User: What is the target, and where does the binder sit on it?

Model: The target is a DUF1905 domain-containing protein from the Parcubacteria group, possibly just one domain of it. The site spans strands rich in aromatic side chains, neighbouring loops and some positively charged residues. All structures and binding outcomes here come from computation, not measurement.

User: Here is the target: MKHFKVTGTIKVFQMEAAWFYIDVPLIKVPKTERRGWGSVPIMATVGKTTWRTSIFPMKKDYYFIPLKKSVRKKEDMFEGDIITISYSVAQ

And here is the starting binder, a nanobody: QVQLQESGGGLVQAGGSLRLSCAASGSILSRSIVGWYRQAPGKQRELVAVIAMLSTRYADSVKGRFTISRDNAKNTVYLQMDSLRPEDTAVYYCNALDVQYNDEEYWGQGTQVTVSS

What does the interface look like?

Model: I number each chain sequentially, without an antibody numbering scheme. The nanobody's CDR1 loop lies by the target's Ala17 and Trp19, CDR2 covers the target's Phe13, Trp37 and Met58, and CDR3 runs from the target's Phe56 to Lys68 and Lys69. Each swap is made in the binder and judged against the parent sequence, meaning the best design so far.

User: Is arginine 57 to methionine, in CDR2, an improvement or a regression?

Model: Neither; it is predicted to perform on par. Arg57 rests against the target's Trp37 and Pro57, while methionine keeps only Trp37. The positive charge therefore seems dispensable. The parent sequence stays.

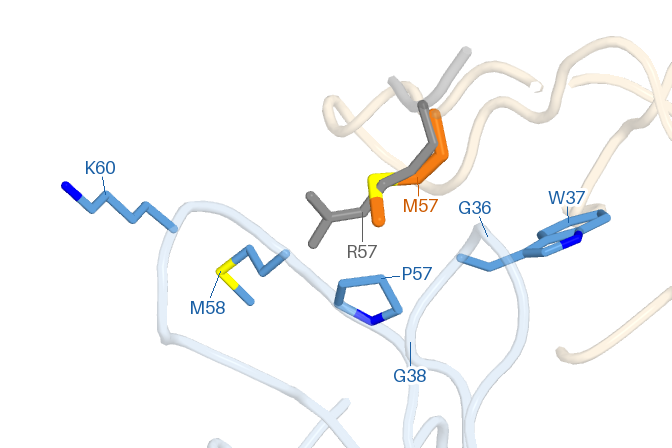
Arginine 57 to methionine near the target's Trp37 and Pro57, with the old side chain gray, the new one orange and target residues blue. Dashes in these pictures mark polar contacts in a single prediction; the description keeps to bonds found in a majority of the models.

User: Does isoleucine 33 to serine, in CDR1, damage the interface?

Model: No, predicted binding holds. Ile33 touches the target's Trp19, Trp37 and Phe56, and the small, polar serine reaches only Phe56. The binder's Ala52 also comes into contact with that phenylalanine, which may compensate. The swap is not kept.

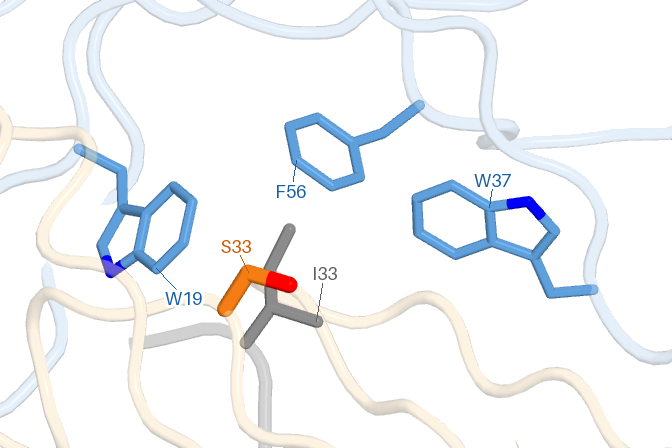
Isoleucine 33 to serine, with the target's Trp19, Trp37 and Phe56.

User: Suppose we swap serine 30 to tryptophan in CDR1. Is this a poorer binder?

Model: Yes, it is expected to be poorer. Ser30 hydrogen-bonds to the backbone of the target's Ala17, and its own backbone bonds to the target's Trp19. The mutant cannot be placed reliably on the target, so its contacts are unknown. A bulky ring plausibly lacks room this close to the target's backbone.

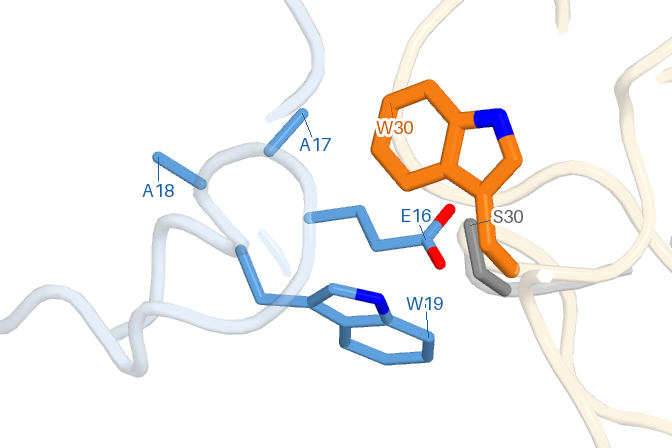
Serine 30 to tryptophan beside the target's Glu16, Ala17 and Trp19.

User: What happens to binding with methionine 53 to glycine, in CDR2?

Model: Predicted binding decreases. Met53 nestles among the target's Phe13, Trp19, Tyr21, Met58 and Phe64, a hydrophobic pocket well suited to a flexible, nonpolar side chain. The glycine mutant has no dependable modelled pose. It presumably leaves the pocket empty and may also loosen the loop.

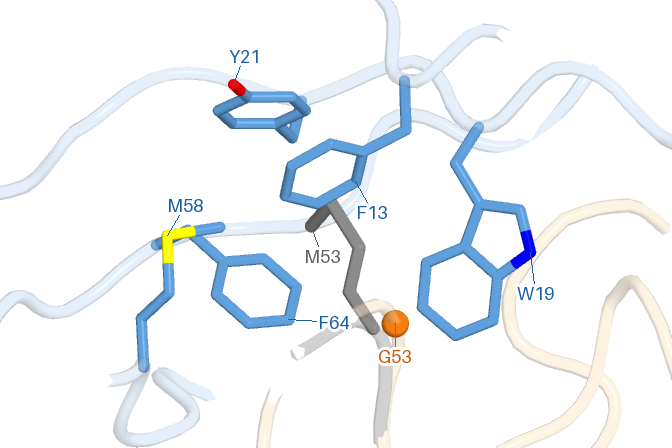
Methionine 53 to glycine among the target's Phe13, Trp19, Tyr21, Met58 and Phe64.

User: Does the mutant with valine 99 to aspartate, in CDR3, hold the target more tightly?

Model: Seemingly not; its predicted grip loosens sharply. Val99 sits against the target's Trp19, Phe56 and Pro66, and with aspartate the binding arrangement becomes uncertain. The likely problem is the cost of taking a charged group out of water and placing it among nonpolar rings.

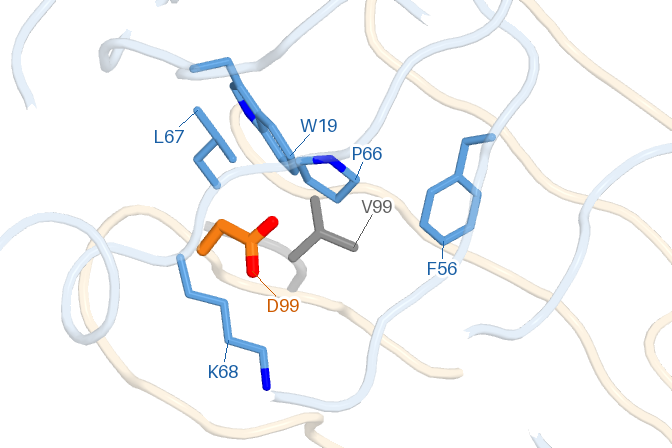
Valine 99 to aspartate, with the target's Trp19, Phe56 and Pro66.

User: Is arginine 57 to tryptophan better, worse or the same for binding?

Model: Better, by prediction. Tryptophan gives up arginine's contact with the target's Pro57 and lies against the target's Gly36 and Trp37. Since methionine brings no gain here, the broad, flat ring probably matters more than simply removing the charge. This mutant becomes the parent sequence.

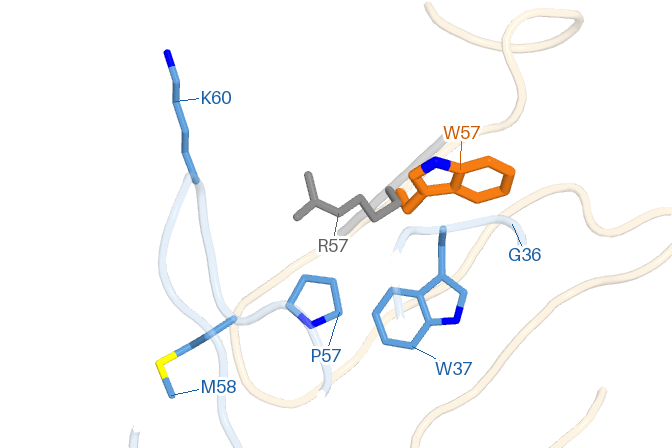
Arginine 57 to tryptophan near the target's Gly36, Trp37 and Pro57.

User: Is aspartate 103 to threonine, in CDR3, a step forward or back?

Model: A predicted step back. Asp103 lies alongside the target's Lys68 and forms a salt bridge with it. Neutral threonine loses both interactions and only brushes the target's Arg52. That suggests the charge pair is useful, and Asp103 stays.

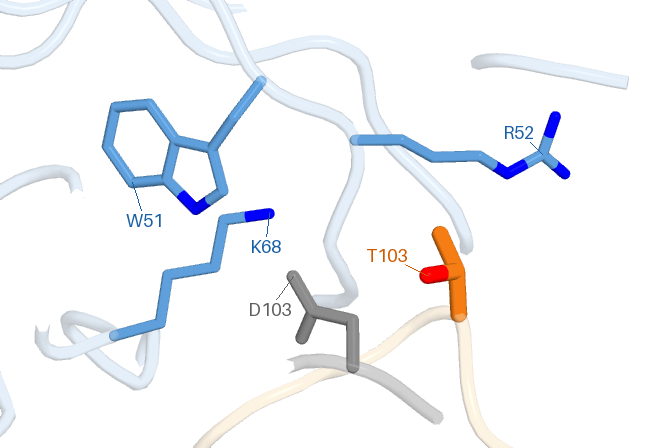
Aspartate 103 to threonine, with the target's Arg52 and Lys68.

User: Can you tell me whether serine 30 to proline harms the interface?

Model: Binding likely holds, according to the prediction. Proline preserves the backbone hydrogen bond to the target's Trp19 and adds contact with the target's Glu16. The serine hydroxyl thus seems optional, which fits bulk being tryptophan's problem at this position. The parent sequence is unchanged.

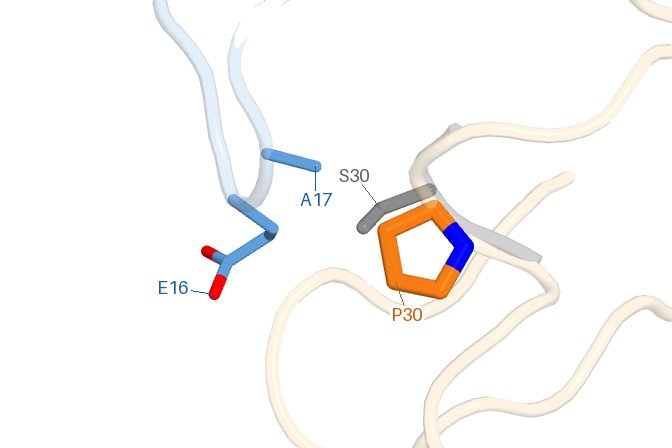
Serine 30 to proline beside the target's Glu16 and Ala17.

User: Would isoleucine 33 to tryptophan make a poorer binder?

Model: Yes, a much poorer one in the prediction. Ile33 fits between the target's Trp19, Trp37 and Phe56, whereas the mutant finds no convincing position on the target. The space among those rings is probably too tight for another large aromatic group.

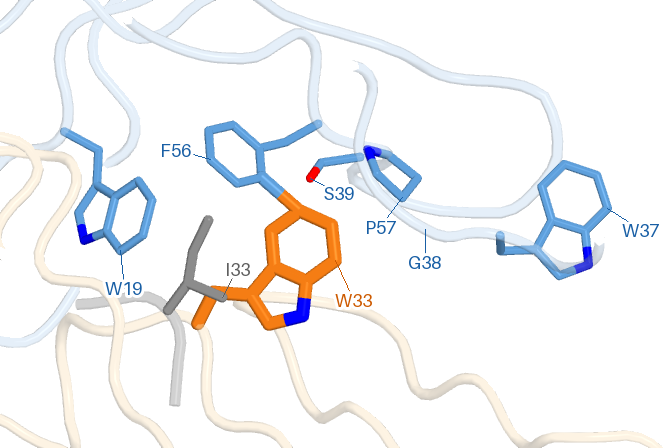
Isoleucine 33 to tryptophan among the target's Trp19, Trp37 and Phe56.

User: And what does isoleucine 33 to valine do to binding?

Model: Computed binding stays put. Valine is a carbon shorter but still branched and nonpolar, and it reaches the same target residues, Trp19, Trp37 and Phe56. With nothing gained, Ile33 remains.

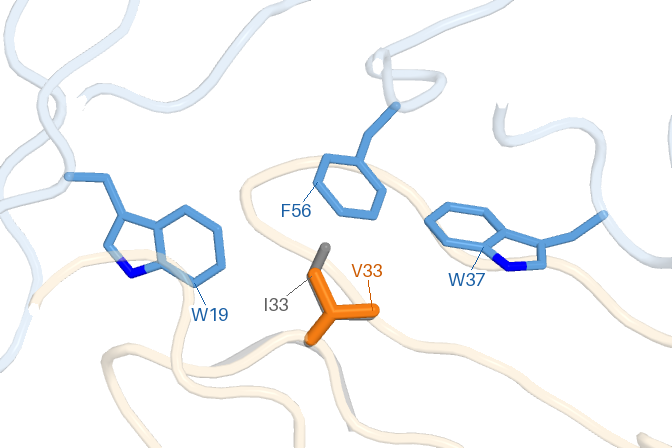
Isoleucine 33 to valine, with the target's Trp19, Trp37 and Phe56.

User: With the binder's Trp57 now in place, does isoleucine 33 to serine tighten the hold?

Model: Seemingly not; the predicted hold is far weaker. In place of isoleucine's contacts with the target's Trp19, Trp37 and Phe56, there is no trustworthy model of the complex. The same swap is neutral in the starting binder, which differs only at position 57. Both positions touch the target's Trp37, so they may be coupled, but the contacts don't establish why. Tolerance in one background need not carry over to another.

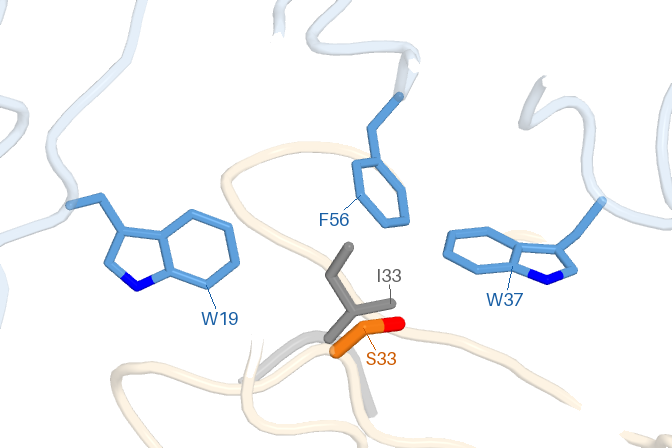
Isoleucine 33 to serine, shown with the target's Trp19, Trp37 and Phe56.

User: How does tyrosine 101 to glutamate, in CDR3, compare with the parent sequence?

Model: It is predicted to be far better. Tyr101 leans on the target's Lys69, while glutamate only grazes the target's Lys68 and Lys69, so direct contacts don't explain the gain. Longer-range attraction between its negative charge and those lysines is a possibility, though no salt bridge appears. Glu101 joins Trp57 in the parent sequence.

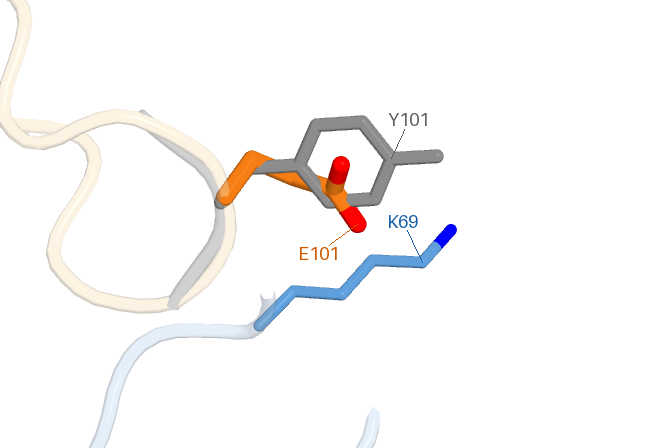
Tyrosine 101 to glutamate near the target's Lys69.

User: Next door, is asparagine 102 to histidine an improvement or a regression?

Model: A predicted regression. Asn102 has only a glancing contact with the target's Lys68, and histidine makes no consistent contact at all. So small a difference hardly accounts for the result; an effect on the shape of CDR3 is one guess. Asn102 stays.

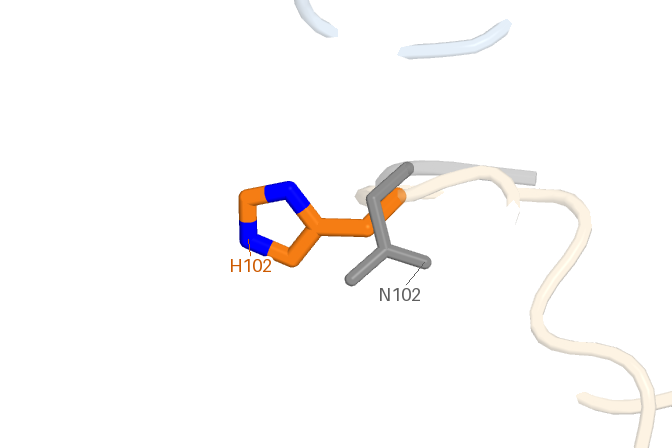
Asparagine 102 to histidine, with no target residue close enough to be drawn.

User: Does alanine 52 to valine, in CDR2, damage the interface?

Model: No, it is expected to benefit binding. Ala52 touches only the target's Trp37, while valine also reaches the target's Trp19 and Phe64, apparently filling a small hydrophobic gap. Nearby, the binder's Ser55 shifts its hydrogen bond from the backbone of the target's Pro57 to that of Met58. Val52 is carried into the parent sequence.

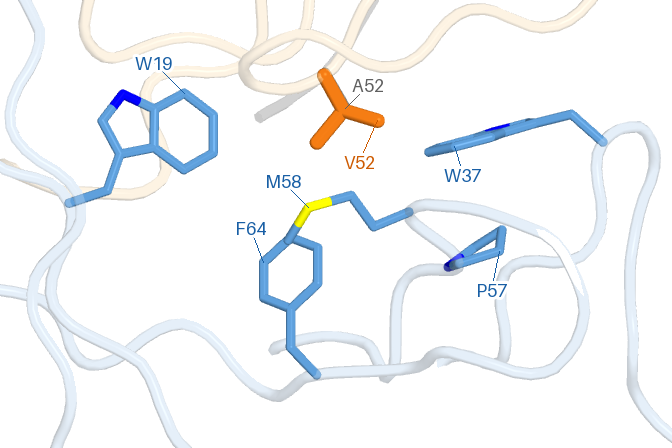
Alanine 52 to valine among the target's Trp19, Trp37 and Phe64.

User: Suppose we then swap valine 52 to tyrosine. Does binding get poorer?

Model: Yes, predicted binding is poorer. Tyrosine keeps the target's Trp37 and Phe64 and hydrogen-bonds to the backbone of the target's Pro57, but loses Trp19. The binder's Ser30 also loses its bond to the target's Ala17, and Ser55 no longer nestles against the target's Met58. The large ring seems to disturb the wider fit by more than its new bond repays.

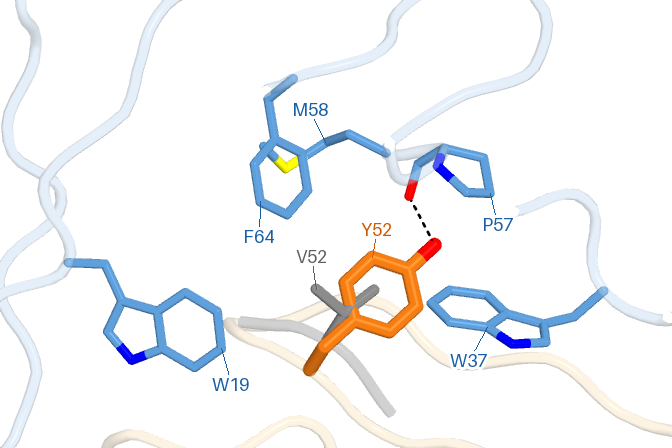
Valine 52 to tyrosine, with the target's Trp19, Trp37, Pro57 and Phe64.

User: What happens with valine 52 to leucine?

Model: Modelled binding decreases. Leucine retains the target's Trp37 and Phe64 but, like tyrosine, misses Trp19, and a contact gained between the binder's Trp57 and the target's Gly36 does not make up the difference. Valine branches closer to the backbone, which may be the shape this gap needs. Val52 stays.

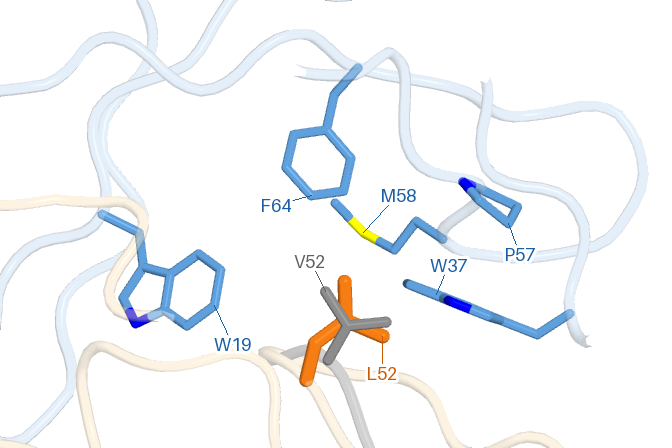
Valine 52 to leucine, with the target's Trp19, Trp37 and Phe64.

User: Does the mutant with serine 55 to aspartate, in CDR2, grip more tightly?

Model: Seemingly not; its predicted grip stays similar. Ser55 touches the target's Met58 and hydrogen-bonds to its backbone. Aspartate still touches Met58, but bonds to the backbone of the target's Lys59 and forms a salt bridge with that lysine. The binder's Trp57 also gains the target's Gly36. However, the binder's Ser30 loses its bond to the target's Ala17, and its Leu47 leaves the target's Trp37. Gains and losses may cancel, and the swap is not kept.

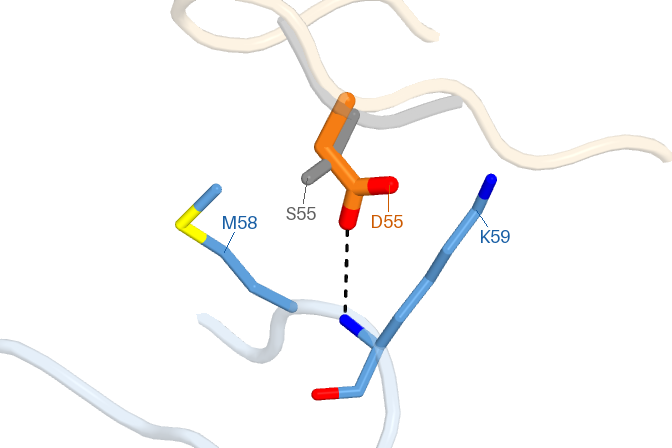
Serine 55 to aspartate beside the target's Met58 and Lys59.

User: Is serine 27 to threonine, in CDR1, better, worse or the same?

Model: About the same in the prediction. Ser27 just skims the target's Ala17, and threonine skims both Glu16 and Ala17, while the binder's Ser30 loses contact with that glutamate. An extra methyl group at the rim appears to matter little, so the parent sequence stands.

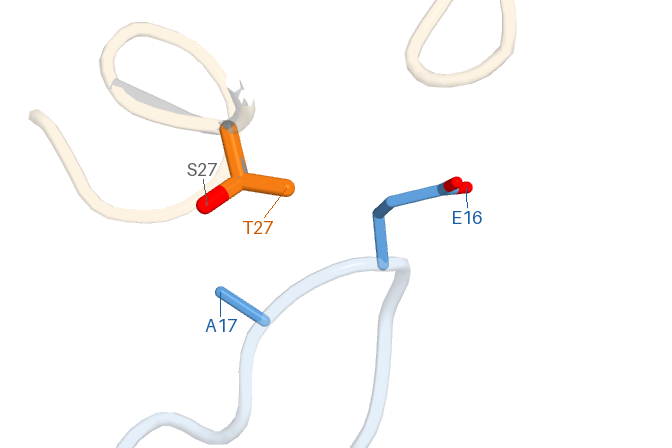
Serine 27 to threonine near the target's Glu16 and Ala17.

User: Does arginine 31 to tryptophan, also in CDR1, improve on the parent sequence or fall behind it?

Model: It is predicted to fall far behind. Both side chains rest on the target's Ala17, but the surroundings change. The binder's Ser30 loses its contact with the target's Glu16 and its bond to Ala17. The binder's Arg70 leaves the target's Met15, which its Leu54 picks up, and its Gln100 gains a hydrogen bond to the target's Arg72. The rigid ring may unsettle CDR1, though these shifts don't clearly explain so large a drop.

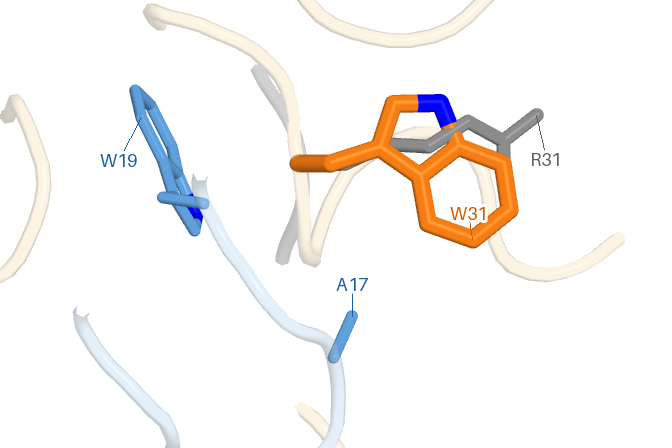
Arginine 31 to tryptophan, with the target's Ala17 and Trp19.

User: Which design comes out best overall?

Model: The one combining arginine 57 to tryptophan, tyrosine 101 to glutamate and alanine 52 to valine. It is predicted to bind far better than the starting nanobody, and its interface is modelled with confidence.

Its sequence is: QVQLQESGGGLVQAGGSLRLSCAASGSILSRSIVGWYRQAPGKQRELVAVIVMLSTWYADSVKGRFTISRDNAKNTVYLQMDSLRPEDTAVYYCNALDVQENDEEYWGQGTQVTVSS

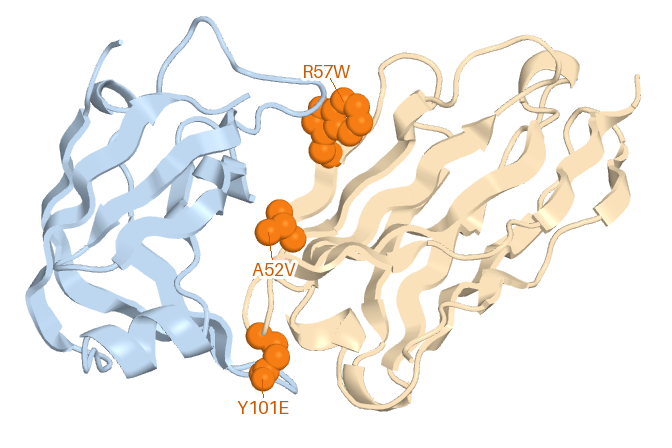
The whole final complex, with the target pale blue, the binder pale orange and the side chains that differ from the start as orange spheres.

User: So what does this target want from a binder?

Model: The predictions favor well-fitted nonpolar side chains against its aromatic residues. On the binder, that means isoleucine or valine at 33, valine at 52, methionine filling the pocket at 53, valine at 99, and tryptophan at 57 against the target's Trp37.

Near the target's Lys68 and Lys69, they favor negative charge, with Asp103 forming a salt bridge, Glu101 close by and asparagine retained between them. The binder's Gln100, untested here, hydrogen-bonds to the backbone of the target's Phe20 and Lys69. In CDR1, they favor a compact residue at 30 and keeping arginine at 31.

They disfavor tryptophan at binder positions 30, 31 and 33, leucine or tyrosine at 52, glycine at 53, aspartate at 99, and serine at 33 once Trp57 is present. A new hydrogen bond or salt bridge brings no assured gain in predicted binding, especially when contacts elsewhere are lost.